Nanobody variants against a Streptomycetaceae holo-ACP synthase

The starting design is a 119-residue nanobody that lies across helices and loops of holo-ACP synthase from Streptomycetaceae.

Target sequence: MTSVPDADADAEAAEGQSLRAMLAGLVGADPGGPLEPLVGLDLVHVPRVRRLVEQHGPRWLADHFSERERAELSVVRGGRAATVAGRLAAKEAFIKLLAPTDRLVLTRDIEVLRAPGGTPVAHPRASALRELRRRGVGRWSLSITHEGDWAVAVAVGCRPAPPLSPPSP

Starting nanobody: EVQLLESGGGEVQPGGSLRLSCAASGFTFSSAIMSWYRQAPGKQREWVSVIFLGGETRYAESVKGRFTISRDNAKNTLYLQMSSLRAEDTAVYYCAKEGSGYDDDIDYWGQGTLVTVKP

A model of the two together, with the target as the first chain:
């Protein structure tokens, strides 16, 4: 049996939500015109994160996690590697949603913290917030799940769609 | 107080190589995420590469496979090894210390070093 420790996987599963629910929340009762969805997806291997944390912990965590995030992670009981992997996957998914070509977006600038009720929430700042503003993305949501040795995260966002071109006569 | 001094720029033929250096002082170098940016004439400054505290590196798509960022924490020096240079790589190259403040891109910039790839 090679399953990941259930406590962390259970906690991350409780924080996740279906892609359908995430999209419905983004497009709800918005009074504006049509919206353009943006999506990012990433996978992170939990054993690889476990090794990185064991061997390089403070430096590696400081590269990818803000002080607030590290404080939240420091109180995780059991399965910390799976939790860290899920949060990293969410950050990378968020960066893929932003798709910066010639601009740097740091993972530690996408704070992933637990809302009341356990749902993971992205709090972009600095480089991430600037890129959101540049892309016109006003709403976003995350979902994190675990299966076997993998953490998987989806980031969704939306912005106003460009006008449709009229058909040629 | 923070100082970043780039060097190693110059003229090179297409397909050639250059190695840029950035001497850093006034902060704890080993605790900073460091990056390279460049600005071609008439264009906005663009990101080139970053190196993290743990040694991970990332590159802009336009330079991936041709440029290598590295650091020497004992010498407080950041490097950019450039190879297979092209005319579009002509720019002033800047060393940067990445910051974490809201609405800021960069804490500090160097003075820049000019790289010219001859047509």
């Amino acid at each position: 049996m090679t399953s990941v420790p259930d406590a962390d996987a259970d906690a991350e599963a409780a924080e996740g939500q279906s892609l359908r629910a995430m999209l419905a929340g983004l497009v709800g009762a918005d009074p504006g015109g049509p919206l353009e969805p943006l999506v990012g997806l990433d996978l992170v291997h939990v054993p690889r994160v476990r090794r990185l944390v064991e061997q390089h912990g403070p430096r590696w965590l400081a590269d990818h996690f803000s002080e607030r995030e590290r404080a939240e992670l420091s109180v995780v009981r059991g399965g910390r590697a799976a939790t860290v992997a899920g949060r990293l996957a969410a950050k990378e998914a968020f960066i893929k949603l932003l798709a910066p070509t010639d601009r740097l977006v740091l993972t530690r600038d996408i704070e992933v913290l637990r809302a009341p009720g356990g749902t993971p929430v992205a709090h972009p700042r600095a480089s991430a917030l600037r890129e959101l503003r540049r892309r016109g993305v006003g709403r976003w949501s995350l979902s994190i799940t675990h299966e076997g040795d993998w953490a998987v995260a989806v980031a969704v966002g939306c912005r106003p769609a460009p006008p449709l071109s009229p058909p040629s006569p | 107080e923070v100082q970043l001094l780039e060097s190693g720029g110059g003229e090179v033929q297409p397909g050639g190589s250059l190695r840029l250096s950035c001497a850093a002082s006034g902060f704890t170098f080993s605790s900073a995420i460091m990056s390279w940016y460049r600005q071609a004439p008439g264009k906005q400054r663009e990101w080139v590469s970053v190196i993290f505290l743990g040694g991970e590196t990332r590159y802009a798509e336009s330079v991936k496979g041709r440029f290598t960022i590295s650091r020497d924490n004992a010498k407080n020096t950041l490097y950019l090894q450039m190879s297979s240079l092209r005319a579009e790589d002509t720019a002033v190259y800047y060393c940067a210390k990445e910051g974490s403040g809201y609405d800021d891109d960069i804490d500090y910039w160097g003075q820049g070093t000019l790289v010219t790839v001859k047509p």

Numbering is sequential along each chain and follows no antibody scheme. All structures and outcomes here are computed predictions, untested by experiment.

The binder's CDR2 gathers around target D63, with F52 and L53 packed against it and backbone hydrogen bonds from L53 and G54. Binder W47, V50 and E98 surround target L104, while in CDR3, D105 forms a salt bridge with target R130. Each trial modifies the template, meaning the best design so far.

Trial 1 makes L53V and G54I, and predicted binding is stronger. Glycine offered only a backbone hydrogen bond to target D63; isoleucine keeps it and adds a side chain resting against target H56, R59 and W60. Valine touches target R59 as well as D63. Covering that partly aromatic patch is a plausible source of the gain, although the two effects are not separated. Both substitutions enter the template.

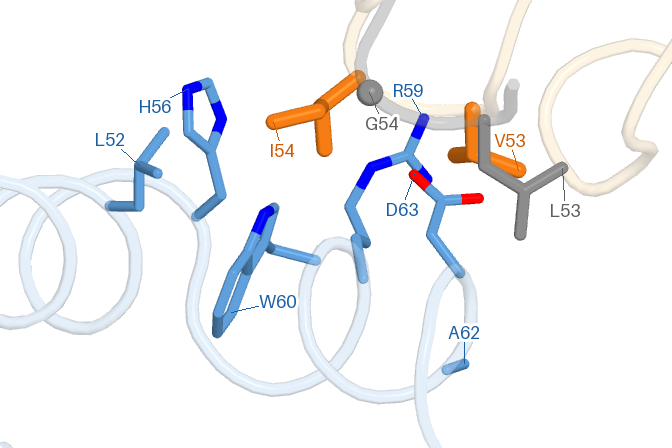
G54I and L53V, with old side chains in gray, new ones in orange and target residues, including H56, R59, W60 and D63, in blue. Only one of the repeated predictions is pictured each time, with dashes for its possible hydrogen bonds; the text goes by what most predictions agree on, which may be fewer bonds.

Trial 2, F52Y with V53L, leaves predicted affinity about the same. Tyrosine retains the phenylalanine's contacts with target D63 and L106 but loses H64, while leucine adds a backbone hydrogen bond to target R59. These small changes may offset each other, and the template stands.

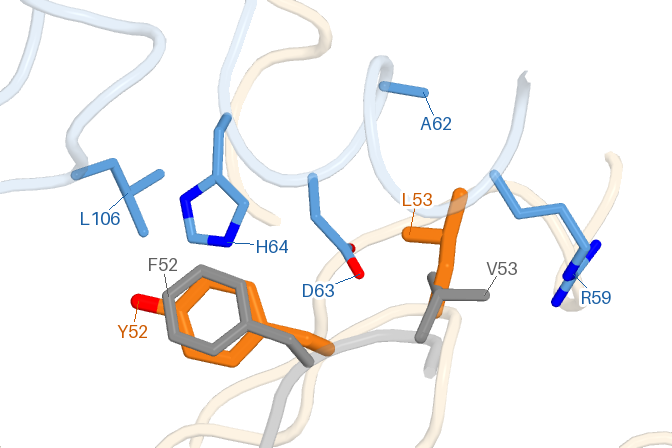
V53L and F52Y beside target R59, D63, H64 and L106.

Trial 3 combines I33Y and R58N and is expected to be a much weaker binder. In the template, I33 lies against target R108 and R58 forms a salt bridge with target E92. The variant cannot be placed reliably, so there are no new contacts to interpret. Extra bulk at 33 or lost charge at 58 could be responsible.

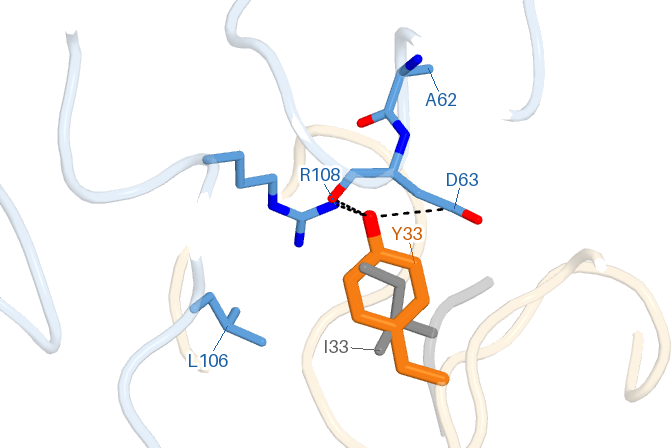
I33Y with target D63, L106 and R108.

With S35R and Y102P, trial 4 comes out far behind in the prediction. Arginine packs against target L104, which serine only grazed, and neither residue at binder position 102 makes much contact. However, binder I33 and G99 let go of target R108, and binder E98 leaves L104. The long arginine may crowd its neighbours, or proline may reshape CDR3.

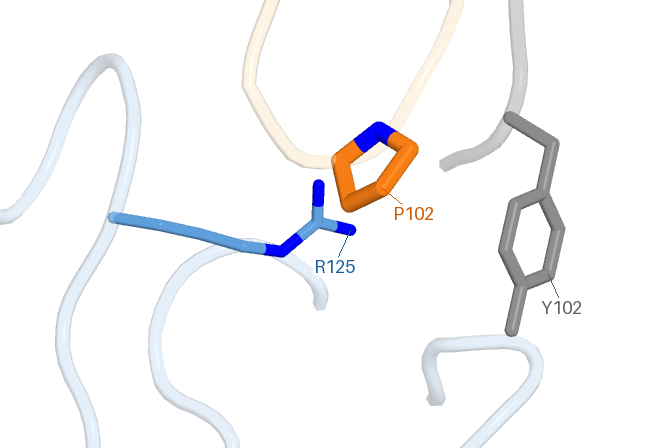
Y102P near target R125, with the old binder laid onto the new pose.

For S35G and V53P in trial 5, the predicted effect is negative. Glycine gives up a marginal contact with target L104. Proline still meets target R59 and D63, but the adjacent binder I54 loses its backbone hydrogen bond to D63, suggesting that the rigid ring distorts this turn.

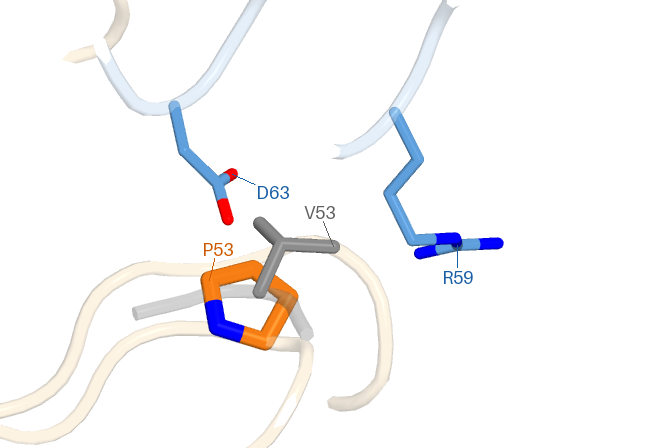
V53P beside target R59 and D63.

Trial 6 pairs V53L with E98Y and is expected to enhance affinity. Leucine again adds the backbone hydrogen bond to target R59. Where glutamate touched target L104, tyrosine covers both L104 and L106, and an aromatic ring suits two leucines better than a carboxylate does. Since V53L brought no net gain in trial 2, tyrosine seems the likelier contributor, though it is not isolated. Both are carried forward.

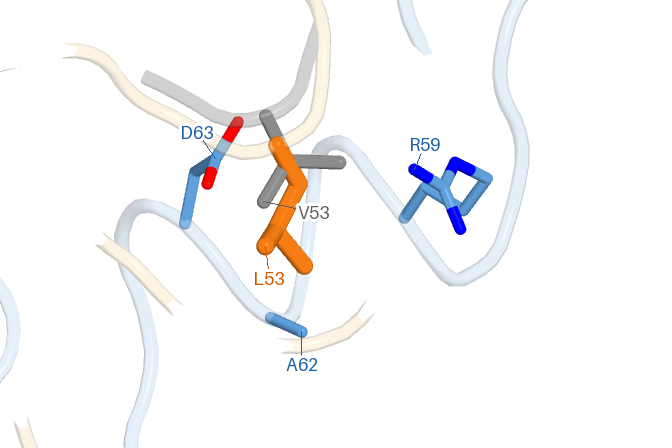
V53L with target R59, A62 and D63.

In trial 7, I54S and G99Y make predicted binding far weaker. Serine gains a hydrogen bond to target D63 but lacks the isoleucine's packing against R59, and binder S30 and L53 lose their backbone bonds to that arginine. Tyrosine only brushes target R108, where glycine made a backbone hydrogen bond. Either site could account for the drop.

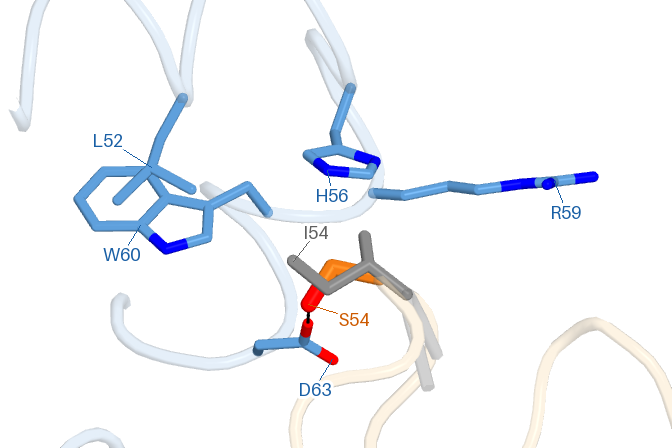
I54S among target H56, R59, W60 and D63.

Trial 8 introduces S31Q and I54Y and comes out behind in the prediction. Position 31 goes from a glancing contact with target R59 to no steady one. Tyrosine stays with target D63 but leaves the H56, R59 and W60 patch, so it is probably the wrong shape for the space isoleucine occupies.

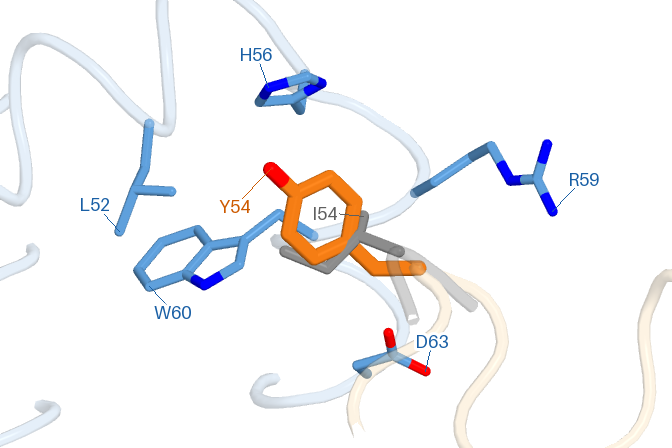
I54Y with target H56, R59, W60 and D63.

E56I and G101E, in trial 9, are expected to reduce affinity sharply. Isoleucine cannot make the glutamate's hydrogen bond to target H64. At 101, a glycine that hardly met the target becomes a carboxylate close to target E67, where repulsion is likely.

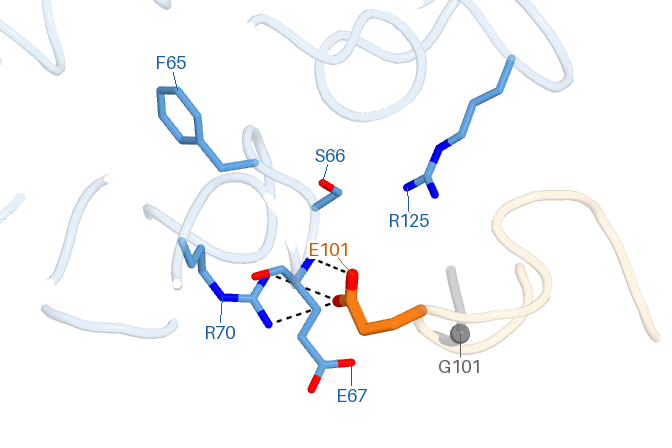
G101E near target S66, E67, R70 and R125.

Trial 10 makes S100T and Y102R, and the variant comes out ahead in the prediction. Neither serine nor threonine at 100 has a steady target contact. Tyrosine only skimmed target R125, whereas arginine makes a backbone hydrogen bond to target E67 and suits its negative charge. Binder D104 also gains packing, a backbone hydrogen bond and a salt bridge with target R108, suggesting a better seated CDR3. This becomes the template.

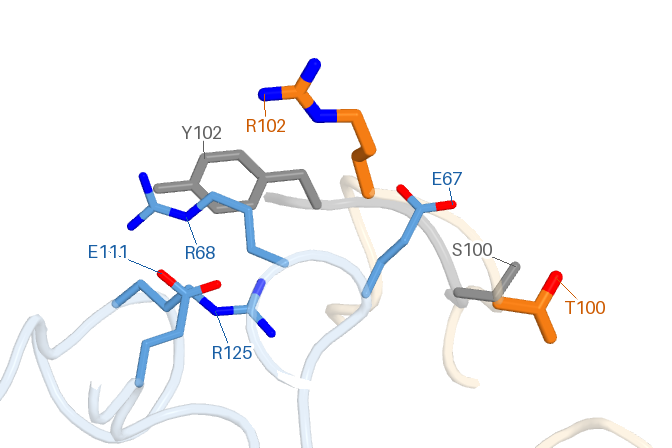
Y102R and S100T with target E67, R68, E111 and R125.

The predicted effect of I54L and D104R in trial 11 is strongly negative. Leucine reproduces the isoleucine's contacts. Arginine, however, forfeits the aspartate's salt bridges to target R108 and R125 and scarcely reaches A126, and binder R102 releases target E67. Reversing a charge beside two arginines looks the more probable cause.

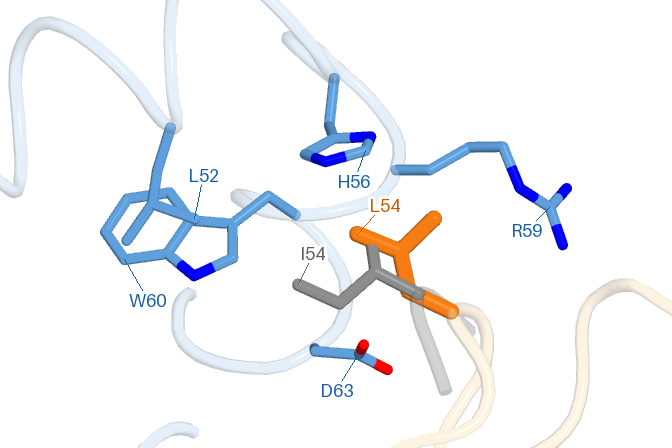
I54L among target H56, R59, W60 and D63.

Trial 12, carrying L53H and R58E, is expected to be a far weaker binder. Histidine trades the backbone hydrogen bond to target R59 for an extra bond to D63. Binder position 58 makes only slight contact before or after, yet the pose shifts and binder A60 and E61 detach from target D102. Local contacts do not reveal which substitution drives the movement.

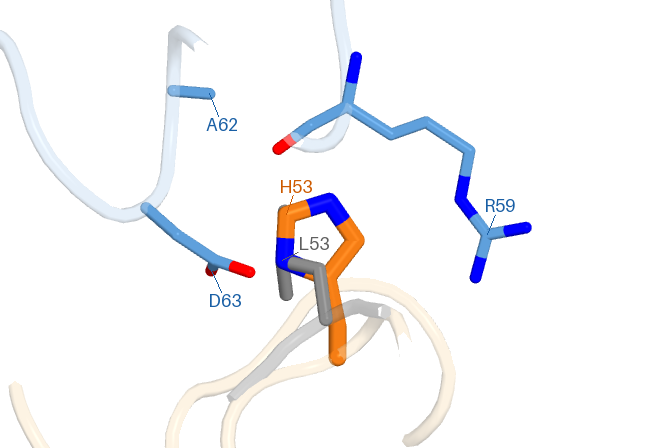
L53H beside target R59, A62 and D63.

Trial 13 brings L53N and I54H, and predicted binding is much weaker. Both new side chains hydrogen bond to target D63, and histidine still covers the isoleucine's patch. But asparagine loses the leucine's packing against target R59 and D63, and CDR3 loosens from target E67 and R108. Extra polar bonds here apparently do not replace nonpolar contact.

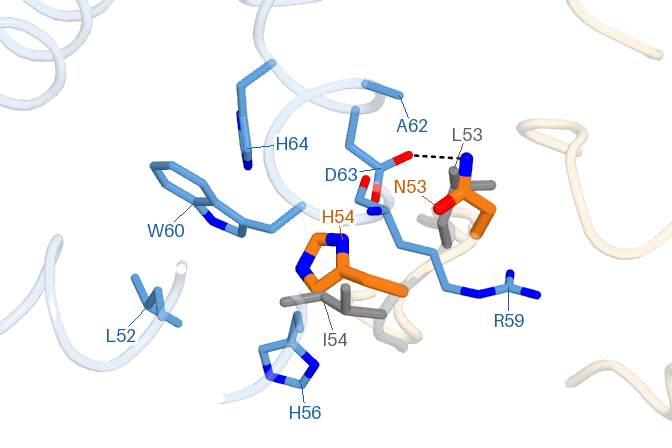
I54H and L53N with target H56, R59, W60 and D63.

R102K with D104W, trial 14, is expected to reduce affinity. Lysine keeps the charge but loses the backbone hydrogen bond to target E67. Tryptophan gives up both salt bridges while keeping the backbone bond to target R108 and packing against S66, E111 and R125. That packing may explain why the penalty is milder than in trial 11.

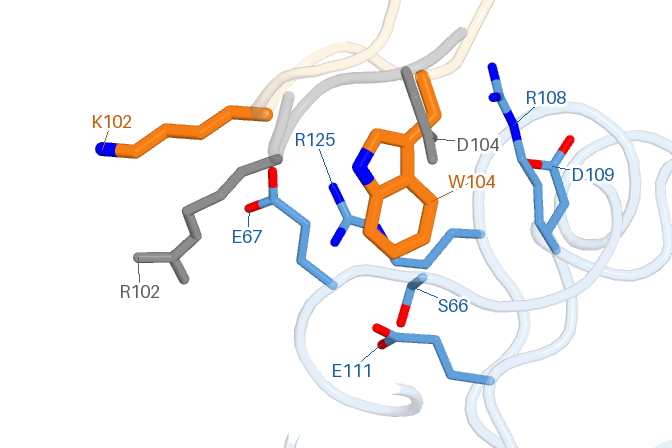
D104W and R102K near target S66, E67, R108, E111 and R125.

Trial 15 makes I54N and R58V and falls well behind in the prediction. Asparagine retains target H56, W60 and D63 but not R59, which binder L53 also releases. Valine loses the arginine's faint contact with target V105, and the pose shifts. The same happened when binder R58 changed in trial 12, hinting that it helps set the orientation.

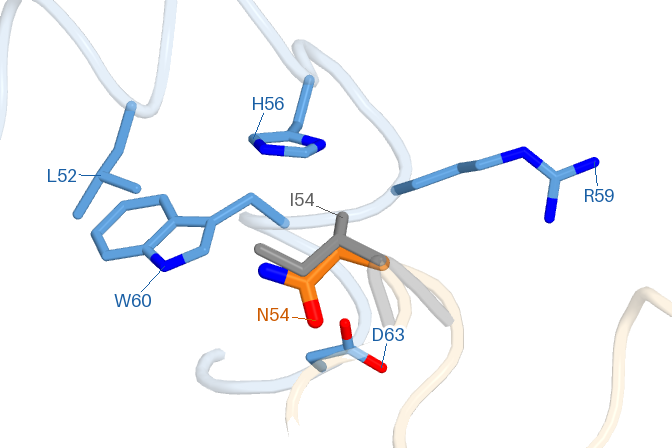
I54N among target H56, R59, W60 and D63.

For trial 16, F52K and R102Y, predicted binding is weaker. Lysine keeps the contact with target D63 but loses the phenylalanine's hydrophobic partner, L106. Tyrosine leaves target E67 for R125, A126 and L129, and binder D104 loses its hold on target R108. This mirrors trial 10 and suggests that arginine at 102 helps position D104.

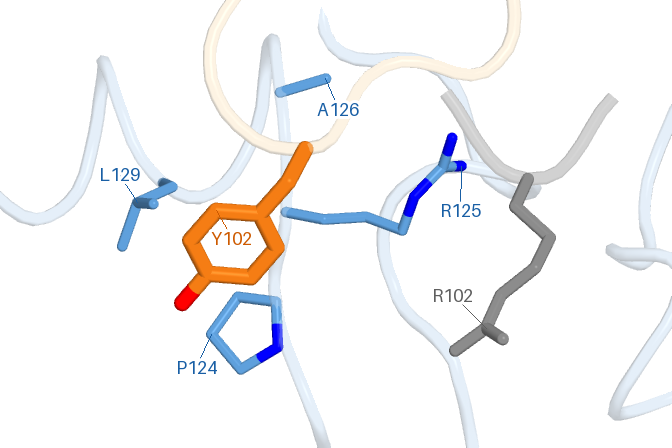
R102Y near target R125, A126 and L129, with the old binder laid onto the new pose.

Trial 17 combines S30A and L53Y, with a strongly negative predicted effect. Alanine loses the serine's backbone hydrogen bond to target R59. Tyrosine still engages R59 but no longer packs against target D63, and binder I54 loses its R59 packing and its bond to D63. The ring may be too bulky for this turn.

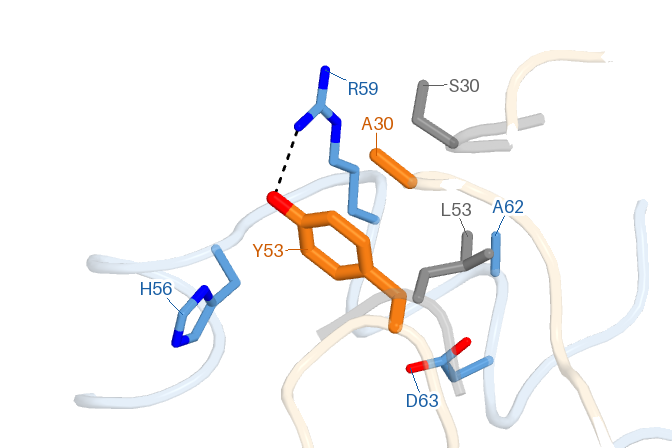
L53Y and S30A with target H56, R59, A62 and D63.

The best design overall is that of trial 10, which is expected to be a much stronger binder than the start. It carries G54I, E98Y, S100T and Y102R, with position 53 back at leucine, and its interface is modelled with confidence.

Final nanobody: EVQLLESGGGEVQPGGSLRLSCAASGFTFSSAIMSWYRQAPGKQREWVSVIFLIGETRYAESVKGRFTISRDNAKNTLYLQMSSLRAEDTAVYYCAKYGTGRDDDIDYWGQGTLVTVKP

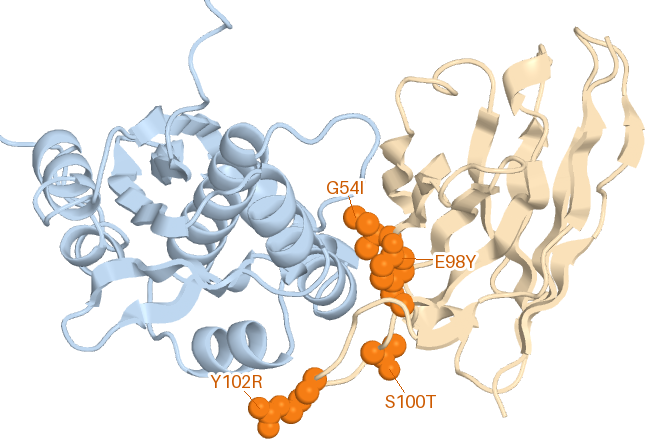
The final complex, with the target in pale blue, the binder in pale orange and side chains that differ from the start as orange spheres.

Against this target, the predictions favor aliphatic side chains at the tip of CDR2: leucine or valine at 53 and isoleucine at 54, covering target H56, R59 and W60 while preserving the backbone bonds to D63. They favor nonpolar and aromatic residues, binder W47, V50, F52 and Y98, over target L104 and L106. In CDR3 they favor complementary charges, with R102 by target E67, D104 paired with target R108 and R125, and D105 with target R130.

Because substitutions came in pairs, the cautions are inferences. The predictions argue for keeping binder S30, I33, S35, E56, R58 and G99. They disfavor proline at 53, polar or aromatic residues at 53 and 54, an acid at 101 and loss of the acid at 104.